Engineer: The target is a DUF2188 domain-containing protein from Micromonospora: MVKGDIDTYHEDGQWKTRPEGNQQASSTHDAKDEAQARGREMAVDRGVEHVIKKQDGTIGEKNTYPRSRDPRDIKG

The starting antibody Fv, with its heavy (H:) and light (L:) chains each numbered sequentially, is: VH: EVQLQQSGAELVRPGALVKLSCKASGFTFTNYSIHWVKQRPEQGLEWIGRIFPSDGKTIYDPKFQGKASITADTSSNTAYLQLSSLTSEDTAVYYCARENLYSGTLSLAYWGQGTSVTVSS VL: DIQMTQSPASLSVSVGETVTITCRASENIENYLAWYQQKQGKSPQLLVYAASNLADGVPSRFSGSGSGTQYSLKINSLQSEDFGNYYCQHTYEGPPYTFGGGTKLEIK

The predicted pose of the binder on its target:
């Protein structure tokens, strides 16, 4: 996978989004579905995969987006 | 309470440049994208583009590439829309809107009051 | 880019009637569809998100339905405050997040 994939994860009682490799969250939300939607937007914009983790930190979901909306091909 | 307060009406000449503002309050500015929407008199809504304030990344409808420039200032919680090379086709009300992420989908739940731009020779 | 075709462009109806407005997407948008109401001189307001969920404060006489490429907004027992313009918007898989052409709902 390309570094910079977007993680949606749970930390300190909140759901967060972050590009892989970053220390700080890009956004923080009370609800998982909000953080997941934000992370999807980020992943689509960057042409990377979106990894959605469970509260225990294990991967729950990993999404790849079609190239029809991104000028670059997206694999995943 | 989520609020988006837009700057006042603009009367400008063709070929000029205008910069509109959208000041946000009542939410963490970097958590949500800010969208800009155009509405010409007696016409429908046109999506211009959006910005992620956390990193300043923007995406535009191709129709607005080269016309619109969206920026954000996280120190003042303000998003901006700059319109260049104005023509009569740019006469419109311009809305800013904050995304809502309910049910894992994007929608525009919070709208500013709109800024009227009139391009007049 | 996904094109949104909204119909009808206008309707003239009486208070108490039931209205259906439709929106067709040029490809499957998987319920990533919102509906907005705009009264004259006002900003748009969100009515429906994710195709079928009512936004907070929206009366139950409004309902959204559909899937795939075909979506509808239904207004049962139309009230005088429901007149105005209605727009659909897709938010599927990334921008541009285009609107339908709108439906003007007029009294009569």
């Amino acid at each position: 996978m390309v570094k910079g994939d977007i993680d949606t994860y749970h930390e300190d009682g909140q759901w967060k989004t972050r590009p892989e490799g970053n220390q700080q969250a890009s956004s923080t939300h009370d609800a998982k579905d909000e953080a997941q939607a934000r992370g999807r937007e980020m992943a689509v914009d960057r042409g990377v995969e979106h990894v959605i983790k469970k509260q225990d930190g294990t991967i729950g979901e990993k999404n790849t987006y079609p190239r029809s909306r991104d000028p670059r091909d997206i694999k995943g | 309470e989520v609020q988006l307060q837009q700057s006042g009406a603009e009367l400008v000449r063709p070929g000029a440049l205008v910069k509109l503002s959208c000041k946000a309050s009542g939410f963490t500015f970097t958590n949500y994208s800010i969208h800009w929407v155009k509405q010409r008199p007696e016409q429908g809504l046109e999506w211009i583009g959006r910005i992620f304030p956390s990193d300043g990344k923007t995406i535009y409808d191709p129709k607005f590439q080269g016309k619109a420039s969206i920026t954000a200032d996280t120190s003042s919680n303000t998003a901006y829309l700059q319109l260049s090379s104005l023509t009569s086709e740019d006469t419109a009300v311009y809305y800013c809107a904050r995304e809502n992420l309910y049910s894992g989908t994007l929608s525009l739940a919070y709208w500013g009051q709109g800024t009227s731009v009139t391009v007049s020779s | 880019d996904i094109q949104m075709t909204q119909s009808p462009a206008s309707l003239s109806v009486s208070v108490g009637e039931t209205v259906t407005i439709t929106c067709r997407a040029s490809e499957n948008i998987e319920n990533y569809l919102a509906w907005y109401q705009q009264k004259q001189g006002k900003s748009p307001q969100l009515l429906v998100y994710a195709a079928s969920n009512l936004a907070d404060g929206v009366p139950s006489r409004f309902s959204g339905s559909g899937s795939g490429t075909q979506y509808s907004l239904k207004i049962n027992s139309l009230q005088s405050e429901d007149f105005g313009n209605y727009y659909c918007q897709h938010t599927y898989e990334g921008p541009p997040y285009t609107f339908g052409g709108g439906t003007k709902l007029e009294i009569k």

Analyst: Every structure and binding effect here is computed rather than measured.

Engineer: Is the H:Lys57Ile/L:Gly94Glu mutant worse at binding the target than the starting design?

Analyst: No, it is predicted to be better, and it becomes the incumbent. In CDR-H2, H:Lys57 lies against target Asp45 and Arg46, while isoleucine keeps only Arg46, perhaps benefiting from the removal of a positive charge beside it. In CDR-L3, H-atom-sized glycine side chain at L:94 gives way to a glutamate that rests on target Val44 and Pro66. This mutant alone cannot separate the two swaps.

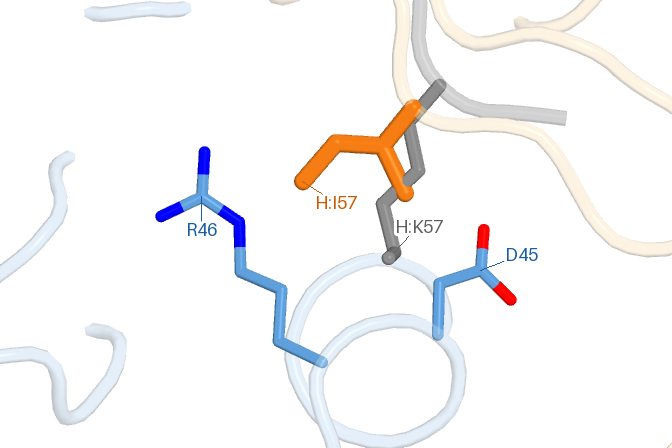
H:Lys57Ile beside target Asp45 and Arg46, with the old side chain gray, the new one orange and target residues blue. The close-ups each come from a single predicted structure, whose polar contacts are dashed; the text goes by what most predictions agree on, which may be fewer bonds.

Engineer: In what direction, if any, would L:Glu93Tyr move binding?

Analyst: The predicted binding stays about level, so the incumbent stands. This CDR-L3 glutamate touches target Arg67. Tyrosine keeps that contact and reaches Arg40 and Tyr65, while L:Tyr32 also settles against Arg40. The wider contact may just offset the loss of a negative charge near arginines.

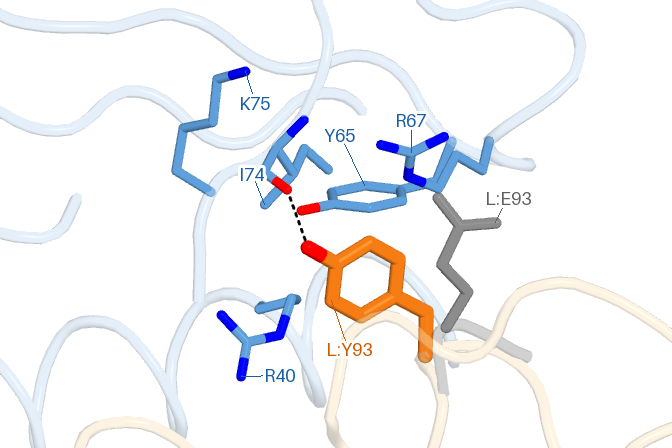
L:Glu93Tyr with target Arg40, Tyr65, Arg67, Ile74 and Lys75.

Engineer: True or false: with L:Glu94Gly, the binder no longer binds as well as the incumbent.

Analyst: False; it is expected to bind far better, and it takes over. Restoring glycine gives up the Pro66 contact and only grazes Val44, but H:Ser54 now meets target Ser26, L:Tyr32 meets Arg40, and H:Glu99 no longer crowds the like-charged Glu41. The glutamate probably hindered the overall fit. Only H:Lys57Ile now differs from the start, so that swap earns the earlier gain.

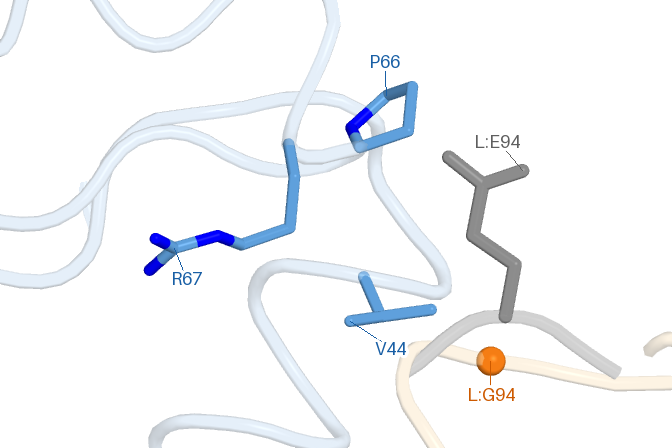
L:Glu94Gly with target Val44, Pro66 and Arg67.

Engineer: Is H:Glu99Leu a worse binder than the incumbent?

Analyst: Yes, far worse in the prediction, which finds no reliable way to dock it. H:Glu99, in CDR-H3, forms a salt bridge with target Arg38. Leucine cannot pair with that charge, which plausibly explains the loss.

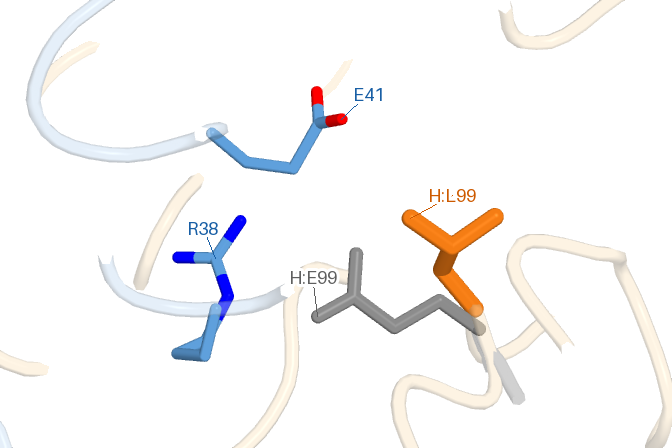
H:Glu99Leu laid onto the earlier design's pose, with target Arg38 and Glu41.

Engineer: Which way, if at all, would H:Gly104Val move binding?

Analyst: Sharply downward, by the model, so it is dropped. This CDR-H3 glycine makes a backbone hydrogen bond to target Arg40. Valine lies against the helix at Asp33, Gln36 and Ala37, but that bond disappears. So does the one from H:Ser33 to Arg38, and H:Glu99 ends up near Glu41. In this setting, the extra bulk seems to disturb the polar pairings.

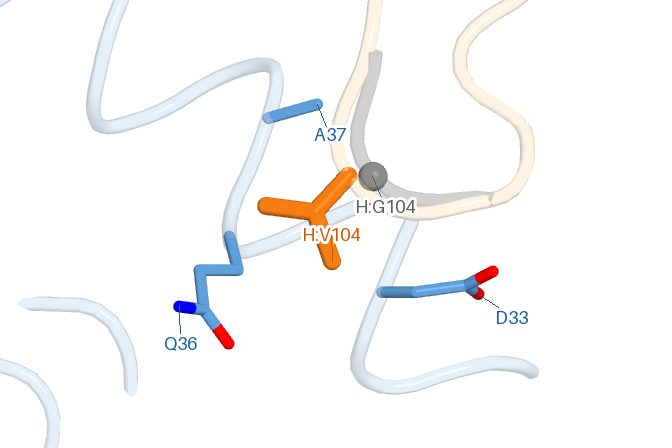
H:Gly104Val with target Asp33, Gln36 and Ala37.

Engineer: True or false: with H:Ser103Gly/H:Gly104Val/L:Glu93Tyr, binding falls below the incumbent's.

Analyst: False; predicted binding improves, and all three swaps are carried forward. H:Gly103 loses the backbone hydrogen bond that serine made to target Asp33. H:Val104 contacts Asp33 and Gln36, this time with the backbone bond to Arg40 intact. L:Tyr93 trades a salt bridge with Arg67 for a broad contact across Arg40, Val44, Tyr65 and Pro66. A flexible neighboring glycine may let the valine fit, but no swap can take sole credit.

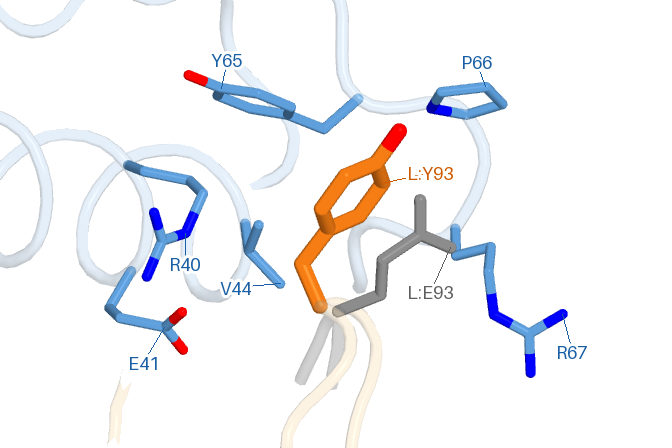
L:Glu93Tyr with target Arg40, Glu41, Val44, Tyr65, Pro66 and Arg67.

Engineer: Does H:Leu108Phe bind worse than the new incumbent?

Analyst: Yes, it is computed to be far worse. Neither side chain at this CDR-H3 position has a lasting contact with the target, though H:Tyr32 stops resting on Glu34. The contacts don't explain so large a drop; the ring might upset the loop's own packing.

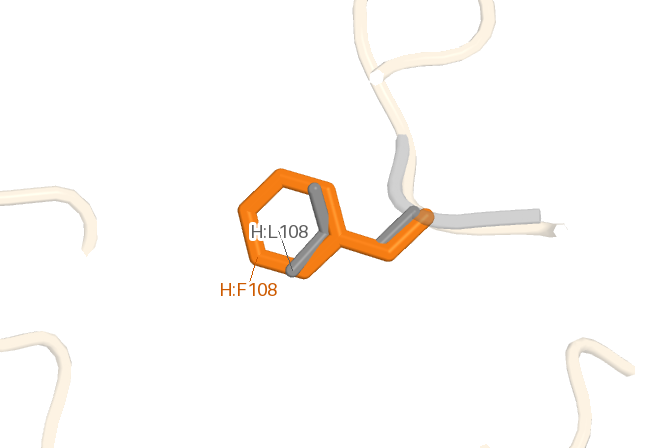
H:Leu108Phe, with no target residue near enough to be drawn.

Engineer: In what direction, if any, would L:Tyr97Glu shift binding?

Analyst: Steeply downward in the prediction. This CDR-L3 tyrosine hydrogen-bonds to target Glu41, whereas glutamate holds no stable contact and would probably be repelled by it. Farther off, H:Asn31 loses its packing against Thr28, H:Tyr32 against Glu34, and H:Ile59 against Ile74. A new hydrogen bond from H:Ser33 to Glu41 does not make up the difference.

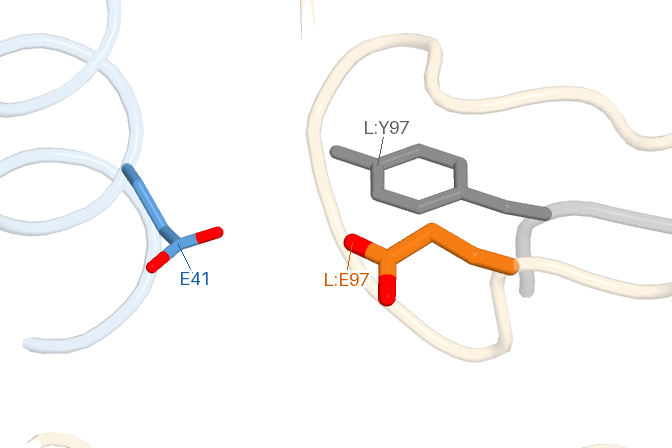
L:Tyr97Glu with target Glu41.

Engineer: True or false: H:Gly103Trp/H:Leu106Asp/L:Gly94Trp no longer binds as well as the incumbent.

Analyst: True; it is expected to bind far less well, and its placement on the target is uncertain. H:Gly103 only brushes target Asp33, and L:Gly94 only brushes Val44 and Arg67, so tryptophans may find no room. H:Leu106 rests on Glu41, where aspartate would bring a like charge. Any of these could be responsible.

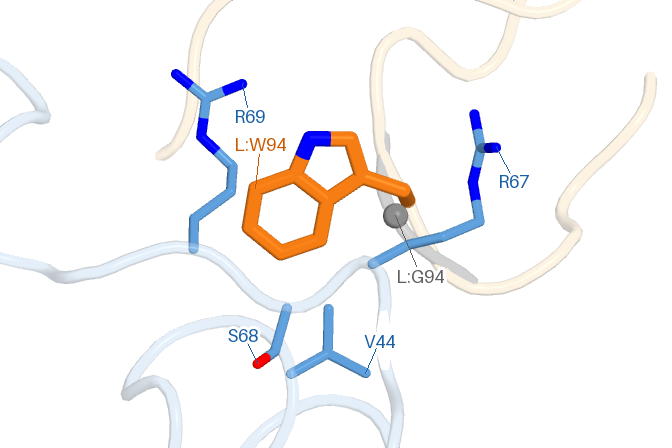
L:Gly94Trp laid onto the earlier design's pose, with target Val44, Arg67, Ser68 and Arg69.

Engineer: Is H:Tyr102Lys worse at binding than the incumbent?

Analyst: No, it is predicted to be about equivalent, and the incumbent stays. The CDR-H3 tyrosine leans on target Glu34, while lysine merely skims Asp33 and Glu34, and H:Ile59 leaves Ile74. Either the ring contributes little or a loose attraction to those acids replaces it.

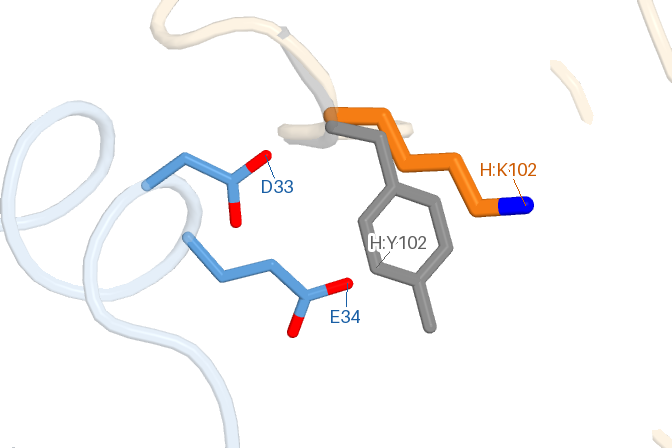
H:Tyr102Lys with target Asp33 and Glu34.

Engineer: Where would H:Asn31His/H:Ser33Asp/H:Glu99Trp take binding?

Analyst: Far downward in the model, with no trustworthy bound arrangement. In CDR-H1, H:Asn31 lies along the target strand at Ser27, Thr28 and His29, hydrogen-bonding to the Thr28 backbone. H:Ser33 hydrogen-bonds to Arg38, which H:Glu99 also holds. Losing that salt bridge is a likely cause, given H:Glu99Leu, but the swaps are not separated here.

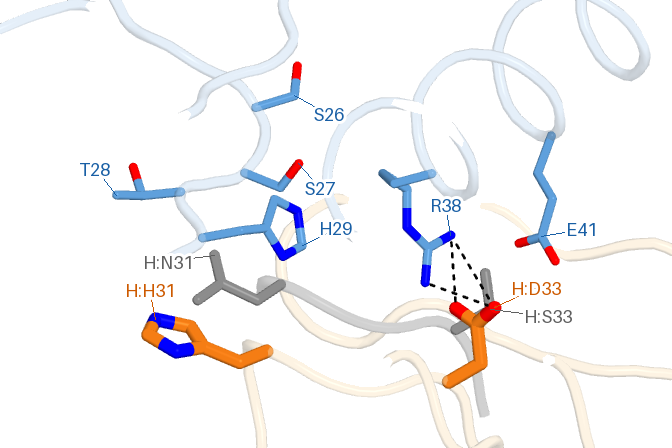
H:Asn31His and H:Ser33Asp with target Ser26, Ser27, Thr28, His29, Arg38 and Glu41.

Engineer: True or false: with H:Tyr102Lys/H:Ala109Leu/L:Ile29Val, the binder falls short of the incumbent.

Analyst: False; it is predicted to bind about as well, so nothing is adopted. H:Lys102 again only skims target Asp33 and Glu34. H:109 in CDR-H3 and L:29 in CDR-L1 have no persistent target contact before or after, and these hydrophobic swaps appear tolerated, although H:Asn31 slips off His29.

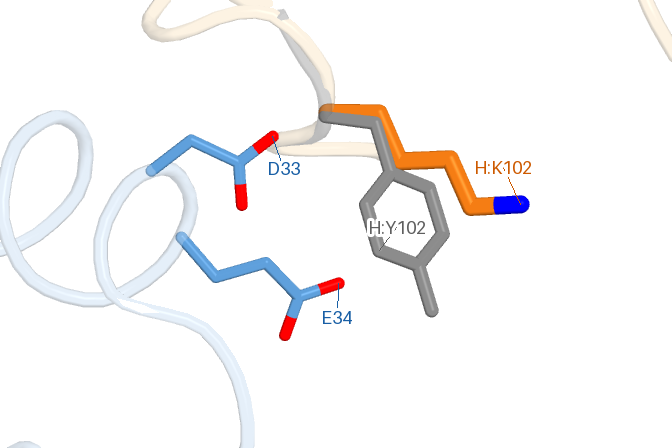
H:Tyr102Lys with target Asp33 and Glu34.

Engineer: Is the H:Phe52Met/H:Ser54Arg/H:Ile59Pro mutant a worse binder than the incumbent?

Analyst: Yes, far worse by prediction, and no convincing complex emerges. All three sit in CDR-H2. H:Phe52 covers target Ser26, Arg38 and Met42, H:Ser54 hydrogen-bonds to the Ser26 backbone, and H:Ile59 touches Asp45, Arg69 and Ile74. Methionine lacks the flat ring, arginine adds bulk and positive charge near Arg38, and proline may distort the backbone. Their shares of the loss are unknown.

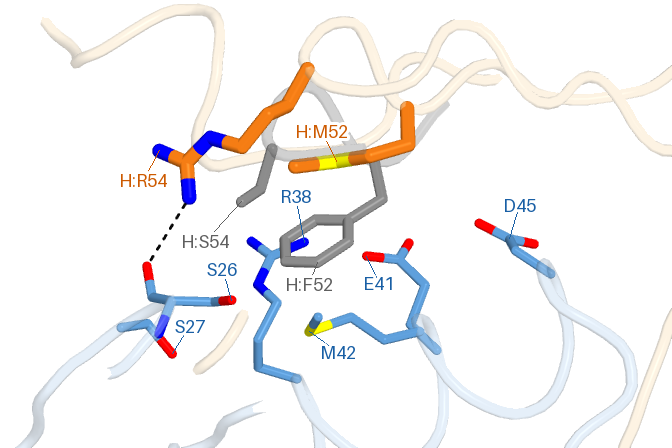
H:Phe52Met and H:Ser54Arg with target Ser26, Ser27, Arg38, Glu41, Met42 and Asp45.

Engineer: In what direction, if any, would H:Glu99Asp/H:Val104Gly/L:Tyr93Leu move binding?

Analyst: A long way downward, as computed, and the binder shifts on the target. H:Asp99 keeps the salt bridge to target Arg38 but sits near Glu41. H:Gly104 has only glancing contacts and no backbone bond to Arg40, and L:Leu93 retains just Tyr65 from the tyrosine's patch. H:Asn31 and H:Tyr32 also lose packing along the target strand. Keeping the salt bridge is evidently not enough when the surrounding side chains shrink.

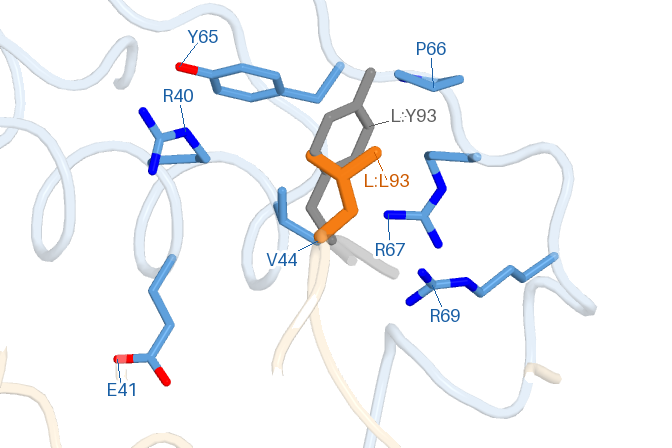
L:Tyr93Leu with target Arg40, Glu41, Val44, Tyr65, Pro66, Arg67 and Arg69.

Engineer: True or false: with H:Phe52Ala/H:Ser54Asn/H:Ile57Tyr, the binder no longer matches the incumbent.

Analyst: True; predicted binding is far weaker, and the docking is unreliable. Alanine removes the ring that covers target Arg38 and Met42, asparagine may be too large for the serine's place against Ser26, and tyrosine replaces the compact isoleucine on Arg46. Both mutants altering H:Phe52 and H:Ser54 fare badly, which points to that pair without isolating either.

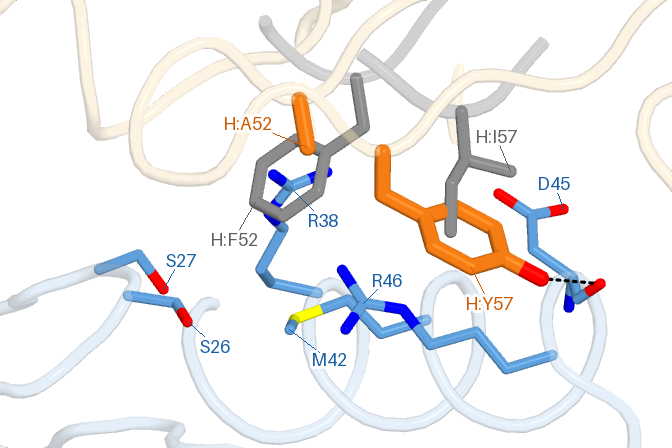
H:Phe52Ala and H:Ile57Tyr with target Ser26, Ser27, Arg38, Met42, Asp45 and Arg46.

Engineer: Which design comes out best overall?

Analyst: The incumbent, carrying H:Lys57Ile/H:Ser103Gly/H:Gly104Val/L:Glu93Tyr. It is predicted to bind far better than the start, with a confidently modelled interface. Its sequence is: VH: EVQLQQSGAELVRPGALVKLSCKASGFTFTNYSIHWVKQRPEQGLEWIGRIFPSDGITIYDPKFQGKASITADTSSNTAYLQLSSLTSEDTAVYYCARENLYGVTLSLAYWGQGTSVTVSS VL: DIQMTQSPASLSVSVGETVTITCRASENIENYLAWYQQKQGKSPQLLVYAASNLADGVPSRFSGSGSGTQYSLKINSLQSEDFGNYYCQHTYYGPPYTFGGGTKLEIK

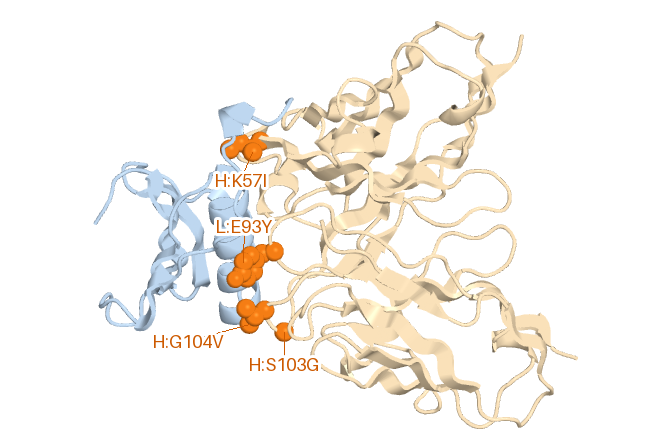
The whole final complex, with the target pale blue, the binder pale orange and side chains that differ from the start as orange spheres.

Engineer: What does this target want from a binder?

Analyst: The predictions favor matching the charges along the target helix from Asp33 to Arg46. Arg38 takes an acid at H:99, a hydrogen bond from H:Ser33 and cover from H:Phe52 and H:Leu101. Glu41 takes a hydrogen bond from L:Tyr97, packing from H:Leu106 and a salt bridge from H:Arg50, which also pairs with Asp45. Arg46 is served by H:Asp55, with isoleucine preferred to lysine at H:57.

On one flank, small polar H:Asn31 and H:Ser54 bond to the target strand's backbone. On the other, L:Tyr93 spans Arg40, Val44, Tyr65 and Pro66. That tyrosine and H:Val104 are favored as a set with H:Gly103, since neither helped when tried singly. H:102 accepts tyrosine or lysine.

The predictions argue against removing the acid at H:99, adding acids near Glu41, replacing the glycine at L:94, or reworking H:Phe52 and H:Ser54 together. They also favor leaving H:Leu108 alone, even though it has no lasting contact with the target.